Binder design against a bacterial HEAT repeat domain-containing protein

A tryptophan stood out at one edge of the site on the target, a bacterial HEAT repeat domain-containing protein. Beside it ran a largely helical surface of leucines, small polar residues and a histidine. The binder was a helical miniprotein of 91 residues. All structures and binding effects described here were predicted by computation, and none was measured.

Target sequence: MRQHCSSSASRSLRFWLPCFIATVLLCSCQGPNYKVSDRGPWAGLASEEPVVRTQTIHAIAGTLNRNLAPLLFPLLNDRDKWVRLNARSTILLLAGERKDSAPKYDYLAPPRARRYAVSDHQQWWNRLSSPALLSP

Starting binder: DDDDDDDDDDDDDDDERQEKFMIKLFKIFAKRSSSNPQNLRALAKWINNNKDEIKENHKDEPYDKSEYKIIKILKKIFKKLIKKLKKKQKK

Structure prediction before any mutation:
Amino acid sequence: MRQHCSSSASRSLRFWLPCFIATVLLCSCQGPNYKVSDRGPWAGLASEEPVVRTQTIHAIAGTLNRNLAPLLFPLLNDRDKWVRLNARSTILLLAGERKDSAPKYDYLAPPRARRYAVSDHQQWWNRLSSPALLSP
Amino acid sequence: DDDDDDDDDDDDDDDERQEKFMIKLFKIFAKRSSSNPQNLRALAKWINNNKDEIKENHKDEPYDKSEYKIIKILKKIFKKLIKKLKKKQKK
Repeated sequence: MRQHCSSSASRSLRFWLPCFIATVLLCSCQGPNYKVSDRGPWAGLASEEPVVRTQTIHAIAGTLNRNLAPLLFPLLNDRDKWVRLNARSTILLLAGERKDSAPKYDYLAPPRARRYAVSDHQQWWNRLSSPALLSP
Repeated sequence: DDDDDDDDDDDDDDDERQEKFMIKLFKIFAKRSSSNPQNLRALAKWINNNKDEIKENHKDEPYDKSEYKIIKILKKIFKKLIKKLKKKQKK
């Protein structure tokens, strides 16, 4: 009697329907990542001190590791304009020759425009990281 | 104009203290990047990106005090960087 309450027919139907629904939901729910990294070697990006956030951005720039650029996209909406400036400049540095296709950005823009900039940069970067989808 | 001559150990204002730390961070970043020749070109691009972003946002408005000081600092660091690049070219 105790085991019948854990297994329902809806769970079975849910099992192979979720492959289809999860694919649709993942496409629909793949929104911008506004979360600033607060763990690991780049936890300084979440510091309350704008100087520490900037120092961490500079450390990322020094690696020249393009895989770290996504950590900077949320900082395009940082409350400190210097953090926003340093984040944008470092994103362009890590993009290298692909920086010419980067979205427009205004580090003094109001918060709504800055939120769009976060999304625009994430979409831009995803296009750079998806080599096979649209190639001839 | 003589704004470049100030030492950075006298400022008491909160804005000036934060600028002082920002100057220190740029100097530290420039020093570490300059020990690797590949990073010198990257640092130059990074400095120019910052200068271009500030200039584009002030076509219609004057710089505030902090932005003016940052532009002067970036120009100073860039001049030192170019001298270093020229010395490494000759060697």

In the starting model, binder helix 2 lay along target V51, T54, Q55 and H58, helix 3 followed the target from L85 to L93, and helix 4 met target K81 and the tryptophan, W82. In each round a script mutated the template, meaning the best binder so far, and the variant was compared with it. Mutations were carried forward only when the variant became the new template. They came in pairs, so explanations for individual residues are inferences.

Round 1 combined F26Y in helix 2 with N50D in helix 3. F26 had rested against target H58, while N50 touched target L85 and hydrogen-bonded to target S89. Computed binding went down sharply. The variant had no reliable placement, so its contacts were unknown, but a charged aspartate may have been costly to bury beside a leucine.

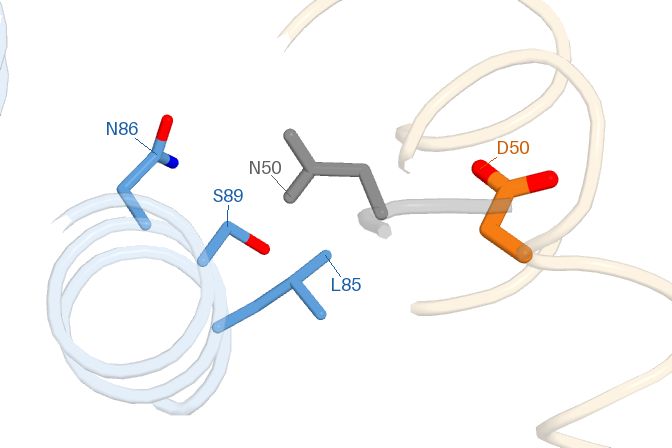
N50D overlaid on the template's pose near target L85, N86 and S89, with the old side chain gray, the new one orange and target residues blue. Dashes in these pictures mark polar contacts in a single prediction; the discussion ignores those that don't recur across predictions.

Round 2 made W46Y and E53H, both in helix 3. W46 had lain among target H58, S89, T90 and L93, with a hydrogen bond to T90, and E53 had touched target L85 and formed a salt bridge with target R88. The result was a large predicted loss, with no dependable pose. Shrinking the central ring and removing a charge pair could both have contributed.

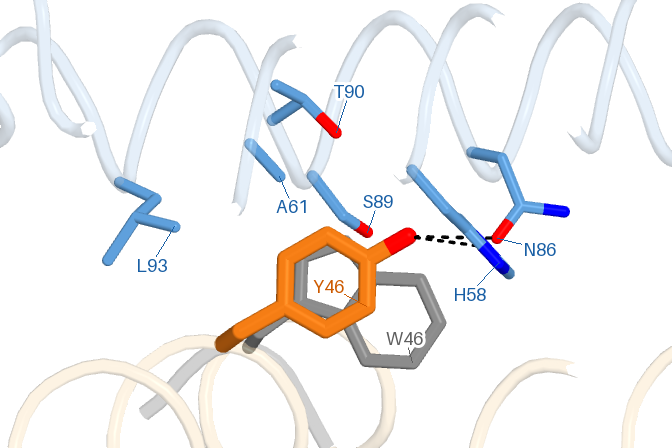
W46Y among target H58, S89, T90 and L93.

In round 3, N39S and A42E altered the early part of helix 3. N39 had grazed target G62 and L64, and A42 had sat against target L64 and L93. The modelled interaction got much weaker. No trustworthy arrangement emerged, though a glutamate between two leucines seemed a poor match in both size and charge.

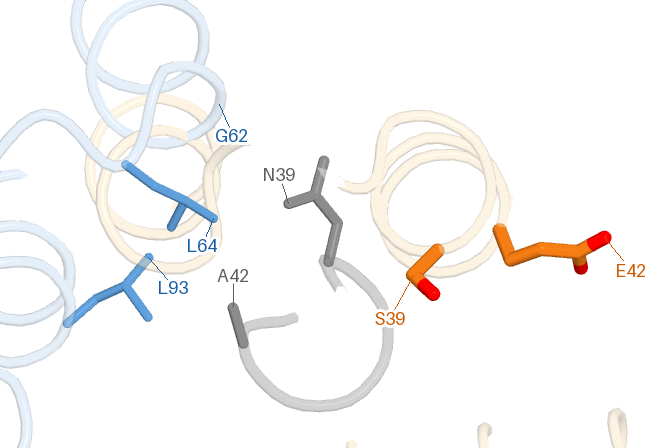
N39S and A42E overlaid on the template's pose beside target G62, L64 and L93.

Round 4 paired L25F in helix 2 with E67Q in helix 4. L25 had nestled against target V51, T54 and Q55. E67 had formed a salt bridge with target K81, leaned on target W82 and hydrogen-bonded to target Y107. Computed binding went down, and the pose was uncertain. Phenylalanine may have crowded the target helix, and glutamine could not supply the negative charge.

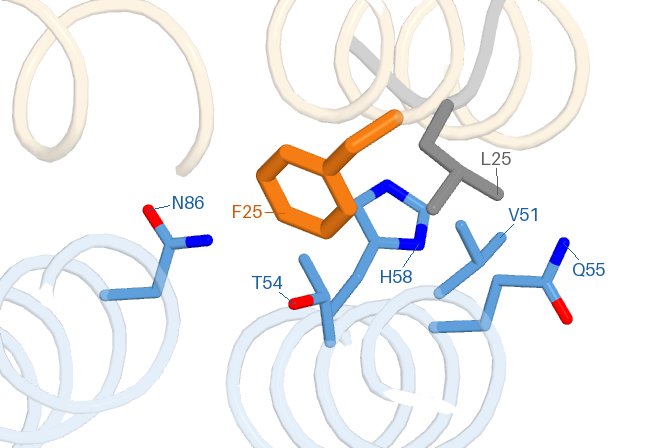
L25F near target V51, T54, Q55 and H58.

Round 5 introduced N39L and A42W, replacing the asparagine that skimmed target G62 and L64 and the alanine facing target L64 and L93. A large predicted loss followed, and the binder could not be placed with confidence. Tryptophan generally suits leucine neighbours, but here it probably needed more room than the alanine's methyl group had occupied.

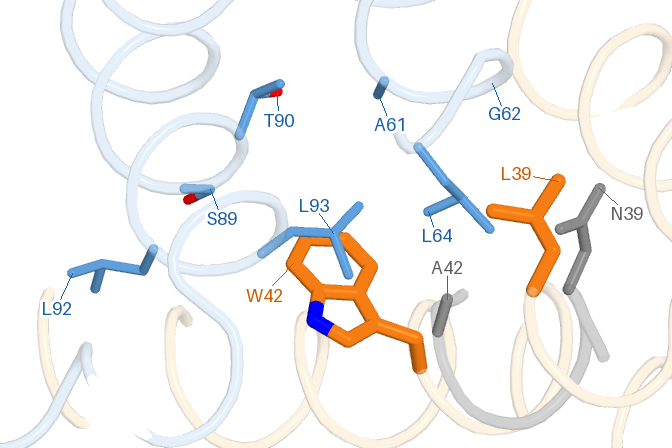
A42W and N39L overlaid on the template's pose near target G62, L64, L92 and L93.

Round 6 tried N50Q and I54N in helix 3. Both original residues had touched target L85, with N50 also bonding to target S89 and I54 reaching target Y107. The modelled interaction got weaker, leaving no clear pose. The longer glutamine may have overshot the serine, while asparagine offered less nonpolar surface than isoleucine.

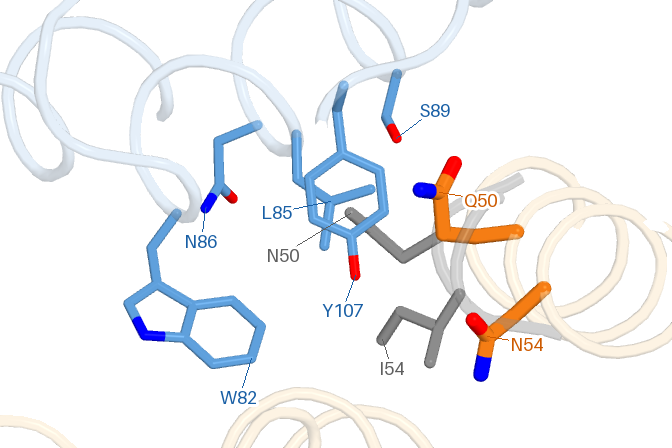
N50Q and I54N overlaid on the template's pose by target L85, S89 and Y107.

The mutations in round 7 were F21M in helix 2 and N49D in helix 3. F21 had contacted target V51, and N49 had lain against target S89 and L92 while hydrogen-bonding to target K99. The pair gave a predicted loss, and its contacts could not be assigned. Aspartate might have been expected to pair with the lysine, but any benefit was perhaps outweighed by partly burying its charge or by losing the ring at binder position 21.

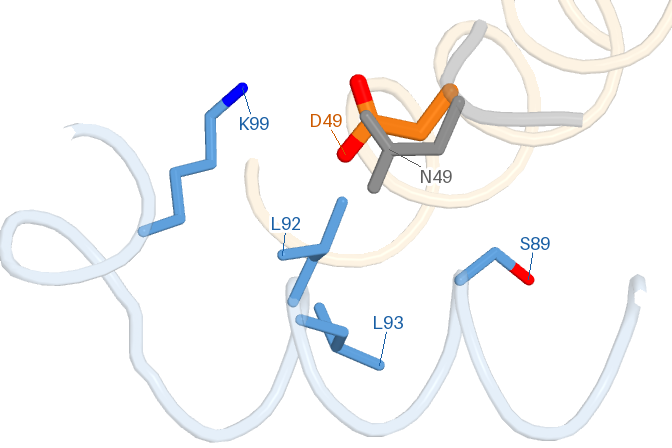
N49D beside target S89, L92 and K99.

Round 8 brought together A42F and E67I. The alanine had faced target L64 and L93, and the glutamate had engaged target K81, W82 and Y107. Computed binding fell steeply, with no settled pose. Crowding at binder position 42 was again plausible, and isoleucine could make neither of the glutamate's polar interactions.

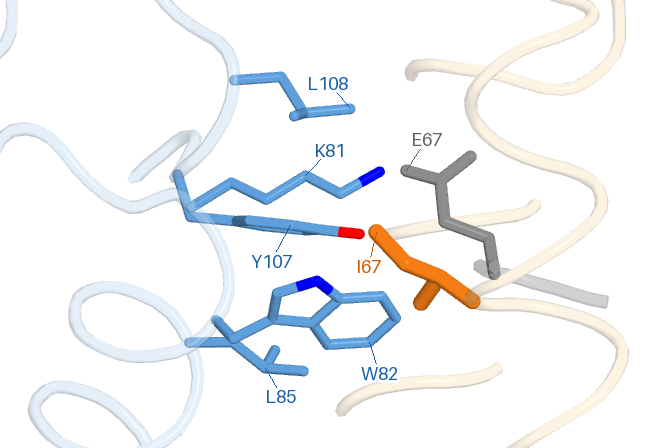
E67I near target K81, W82 and Y107.

Round 9 made D64L, in the loop before helix 4, and E67Q. Both acids had formed salt bridges with target K81, and E67 had also met target W82 and Y107. The modelled interaction became far weaker. The geometry was unresolved, but leaving that lysine without either acidic partner was a possible cause.

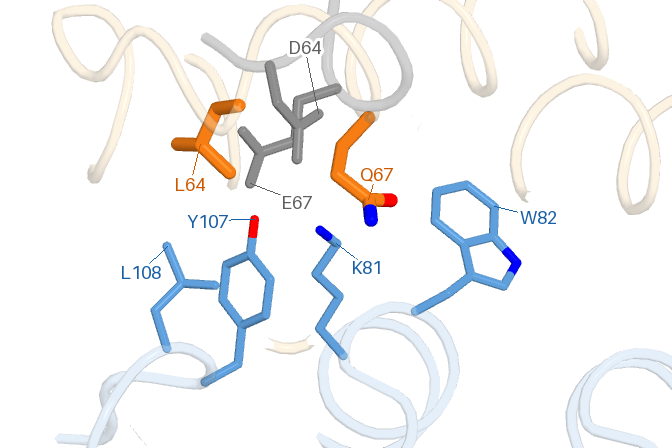
E67Q and D64L around target K81, W82, Y107 and L108.

In round 10, F21V replaced the ring touching target V51, and N57Y replaced a helix 3 asparagine lying against target D106 and Y107. The predicted loss was large, and no credible pose was found. Valine may have been too short to reach the target, or tyrosine too bulky beside its loop.

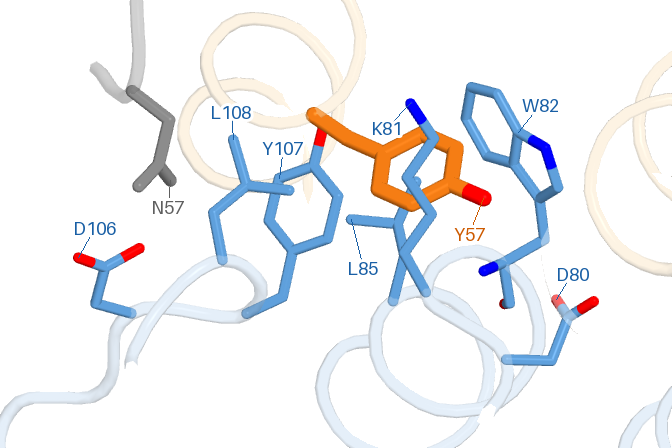
N57Y overlaid on the template's pose near target D106, Y107 and L108.

Round 11 combined M22L in helix 2 with N39K. M22 had touched target T54 and W82, while N39 had only brushed target G62 and L64. Computed binding went up sharply, and this variant became the template. L22 rested on target W82 alone, and K39 stayed as marginal as the asparagine had been. These contacts did not explain so large a change, although the less flexible leucine may have sat more steadily against the tryptophan.

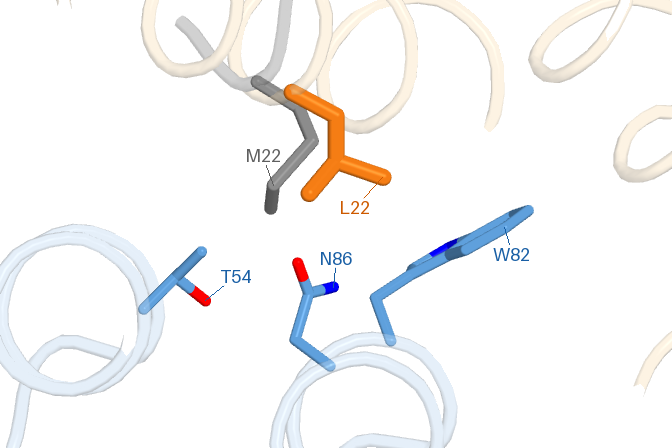
M22L beside target T54, W82 and N86.

Round 12 tested D11Q in helix 1 and F29M in helix 2. D11 had made no lasting contact, whereas F29 lay against target H58 and A61 in this template. The modelled interaction got much weaker, and the pose became unreliable. Loss of the flat ring beside the histidine seemed the likelier cause.

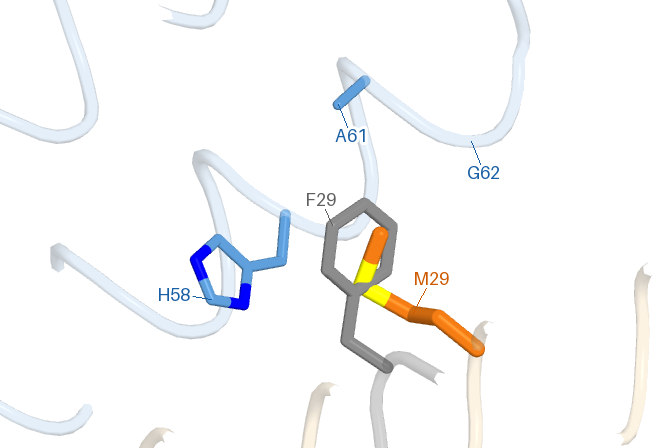
F29M near target H58, A61 and G62.

Round 13 made K39T, at the fringe by target G62 and L64, and E67M, where the glutamate still met target K81, W82 and Y107. Computed binding dropped a long way, with no firm placement. Methionine offered similar length without the carboxylate, and threonine's branching may have suited the helix less well than lysine.

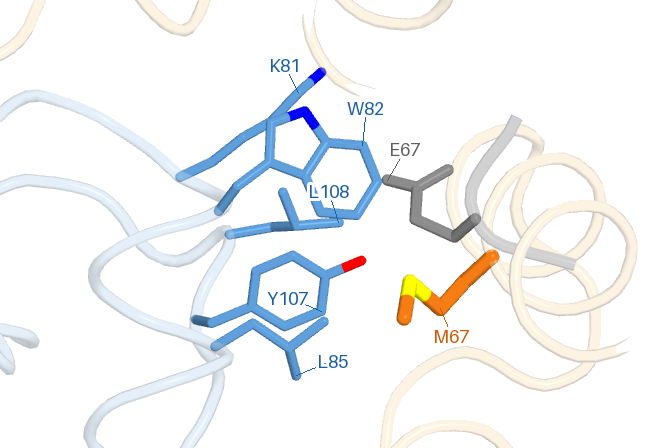
E67M beside target K81, W82 and Y107.

In round 14, E53S and E67T replaced the glutamates that paired with target R88 and K81 and lay against target L85 and W82, respectively. A large predicted loss resulted. The new contacts were uncertain, but short hydroxyl side chains probably could not span the same distances.

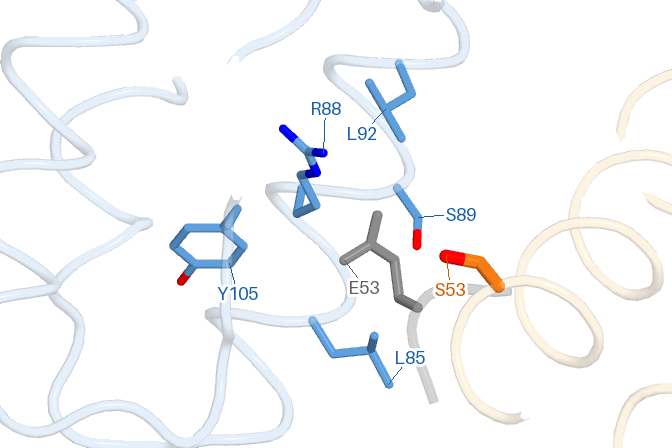
E53S overlaid on the template's pose near target L85, R88 and S89.

Round 15 paired D3Q, near the binder's amino terminus, with K39L. D3 had made glancing contact with target R112, as had K39 with target G62 and L64. Computed binding went down greatly. Q3 had no persistent partner, while L39 settled more closely against target G62 and L64. The contacts did not account for the loss, and they showed that closer packing need not bring a predicted gain.

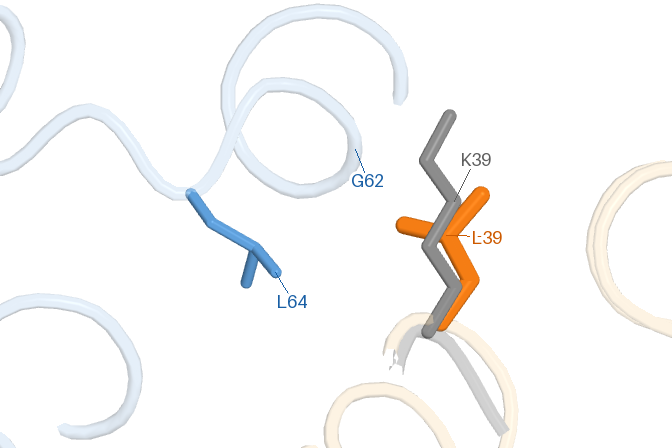
K39L next to target G62 and L64.

Round 16 introduced A42G and N50T. In the template, A42 had touched target L64, and N50 had touched target L85 and made hydrogen bonds with target S89, including a backbone bond. The modelled interaction got stronger, and both mutations entered the template. G42 only skimmed target L64 and L93, and T50 kept the L85 contact and hydrogen bonding to S89, though without the backbone bond. Binder K45 now reached target L93, and binder W46 lost contact with target H58. Removing the methyl group may have let helix 3 settle differently, while threonine offered a methyl for the leucine and a hydroxyl for the serine.

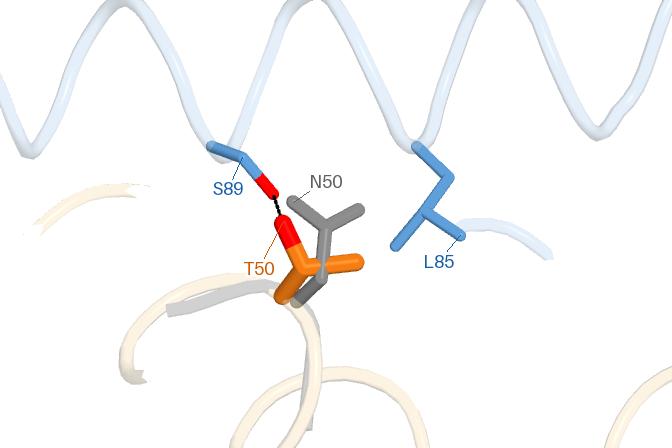
N50T beside target L85 and S89.

Round 17 tried L22G and I54V. L22 had leaned on target W82, and I54 on target L85 and Y107. The outcome was a large predicted loss. G22 scarcely reached the tryptophan, and V54 kept L85 but lost Y107. Binder S66 and E67 also came away from target W82, although E67 gained a salt bridge with target K81. This suggested that covering these aromatic residues mattered more than that charge pair.

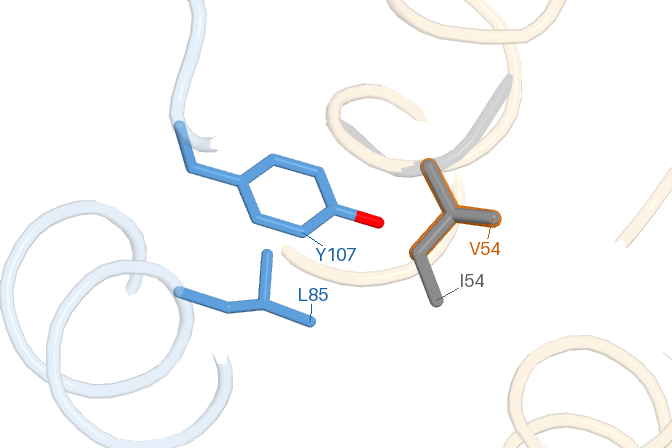
I54V near target L85 and Y107.

Round 18 made Q38K and W46Y in helix 3. Q38 had touched target L64, and W46 had covered target N86, S89, T90 and L93, hydrogen-bonding to T90. Computed binding went down. K38 still touched target L64, while Y46 lay against target A61, S89, T90 and L93 and hydrogen-bonded to target H58 and N86, including the latter's backbone. These new bonds apparently did not make up for the broader indole and its bond to T90, though the lysine may have shared the blame.

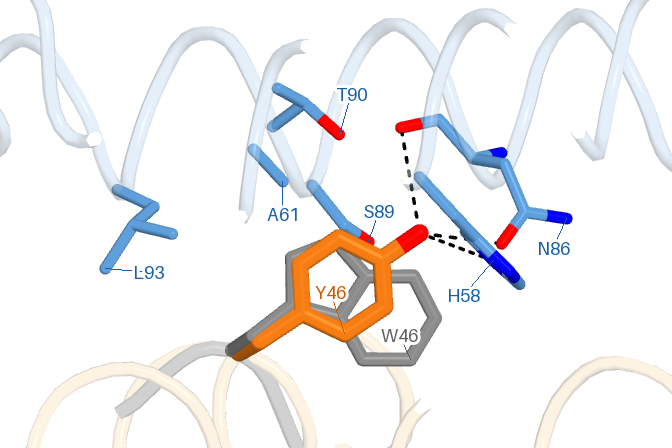
W46Y among target H58, A61, N86, S89, T90 and L93.

Round 19 combined F21W and E53Q. F21 had touched target V51, and E53 had lain along target L85 and R88, forming a salt bridge with the arginine. There was a predicted gain, and the variant became the template. W21 spread across target P50, V51, T54 and W82. Q53 gave up the salt bridge but kept both neighbours, reached target Y107, and hydrogen-bonded to target S89 and the backbone of L85. Binder T50 regained its backbone bond with target S89, while binder N57 slipped off target Y107. The wider ring may have helped, as may an amide able to donate hydrogen bonds where glutamate could only accept them.

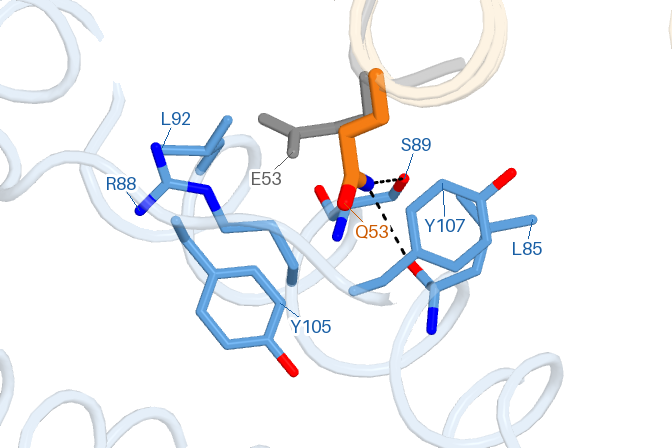
E53Q near target L85, R88, S89 and Y107.

The round 19 variant was the best design overall. It carried F21W, M22L, N39K, A42G, N50T and E53Q, its modelled interaction was far stronger than that of the start, and its interface was predicted with confidence.

Final binder: DDDDDDDDDDDDDDDERQEKWLIKLFKIFAKRSSSNPQKLRGLAKWINNTKDQIKENHKDEPYDKSEYKIIKILKKIFKKLIKKLKKKQKK

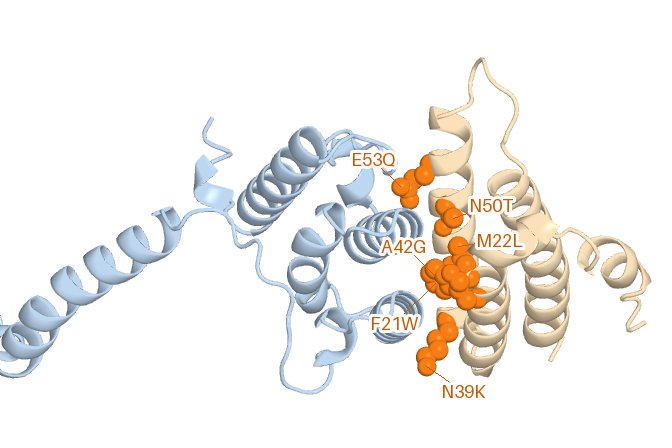
The whole final complex, with the target pale blue, the binder pale orange and the side chains that differ from the start as orange spheres.

Taken together, the predictions favored a binder that surrounded target W82, here with W21, L22, S66, E67 and I70, and laid nonpolar side chains along the neighbouring target helix, with L25 by target V51 and F26 and F29 by target H58. On binder helix 3 they favored tryptophan at 46, very little bulk at 42 and isoleucine at 54. Around target L85 and S89, the preference was for neutral hydrogen-bonding residues, namely binder N49, T50 and Q53. Lysine at binder position 39 accompanied a large predicted gain, though its role was unexplained.

The predictions disfavored bulky or charged residues at binder position 42, tyrosine at 46, aspartate at 49 or 50, loss of the rings at 21 and 29, and deep truncation at 22 or 53. Smaller side chains at 54 and every replacement of E67 also came with predicted losses. Because each mutation had a partner, the firmest of these lessons were the repeated ones: keep binder position 42 small, and retain W46 and E67.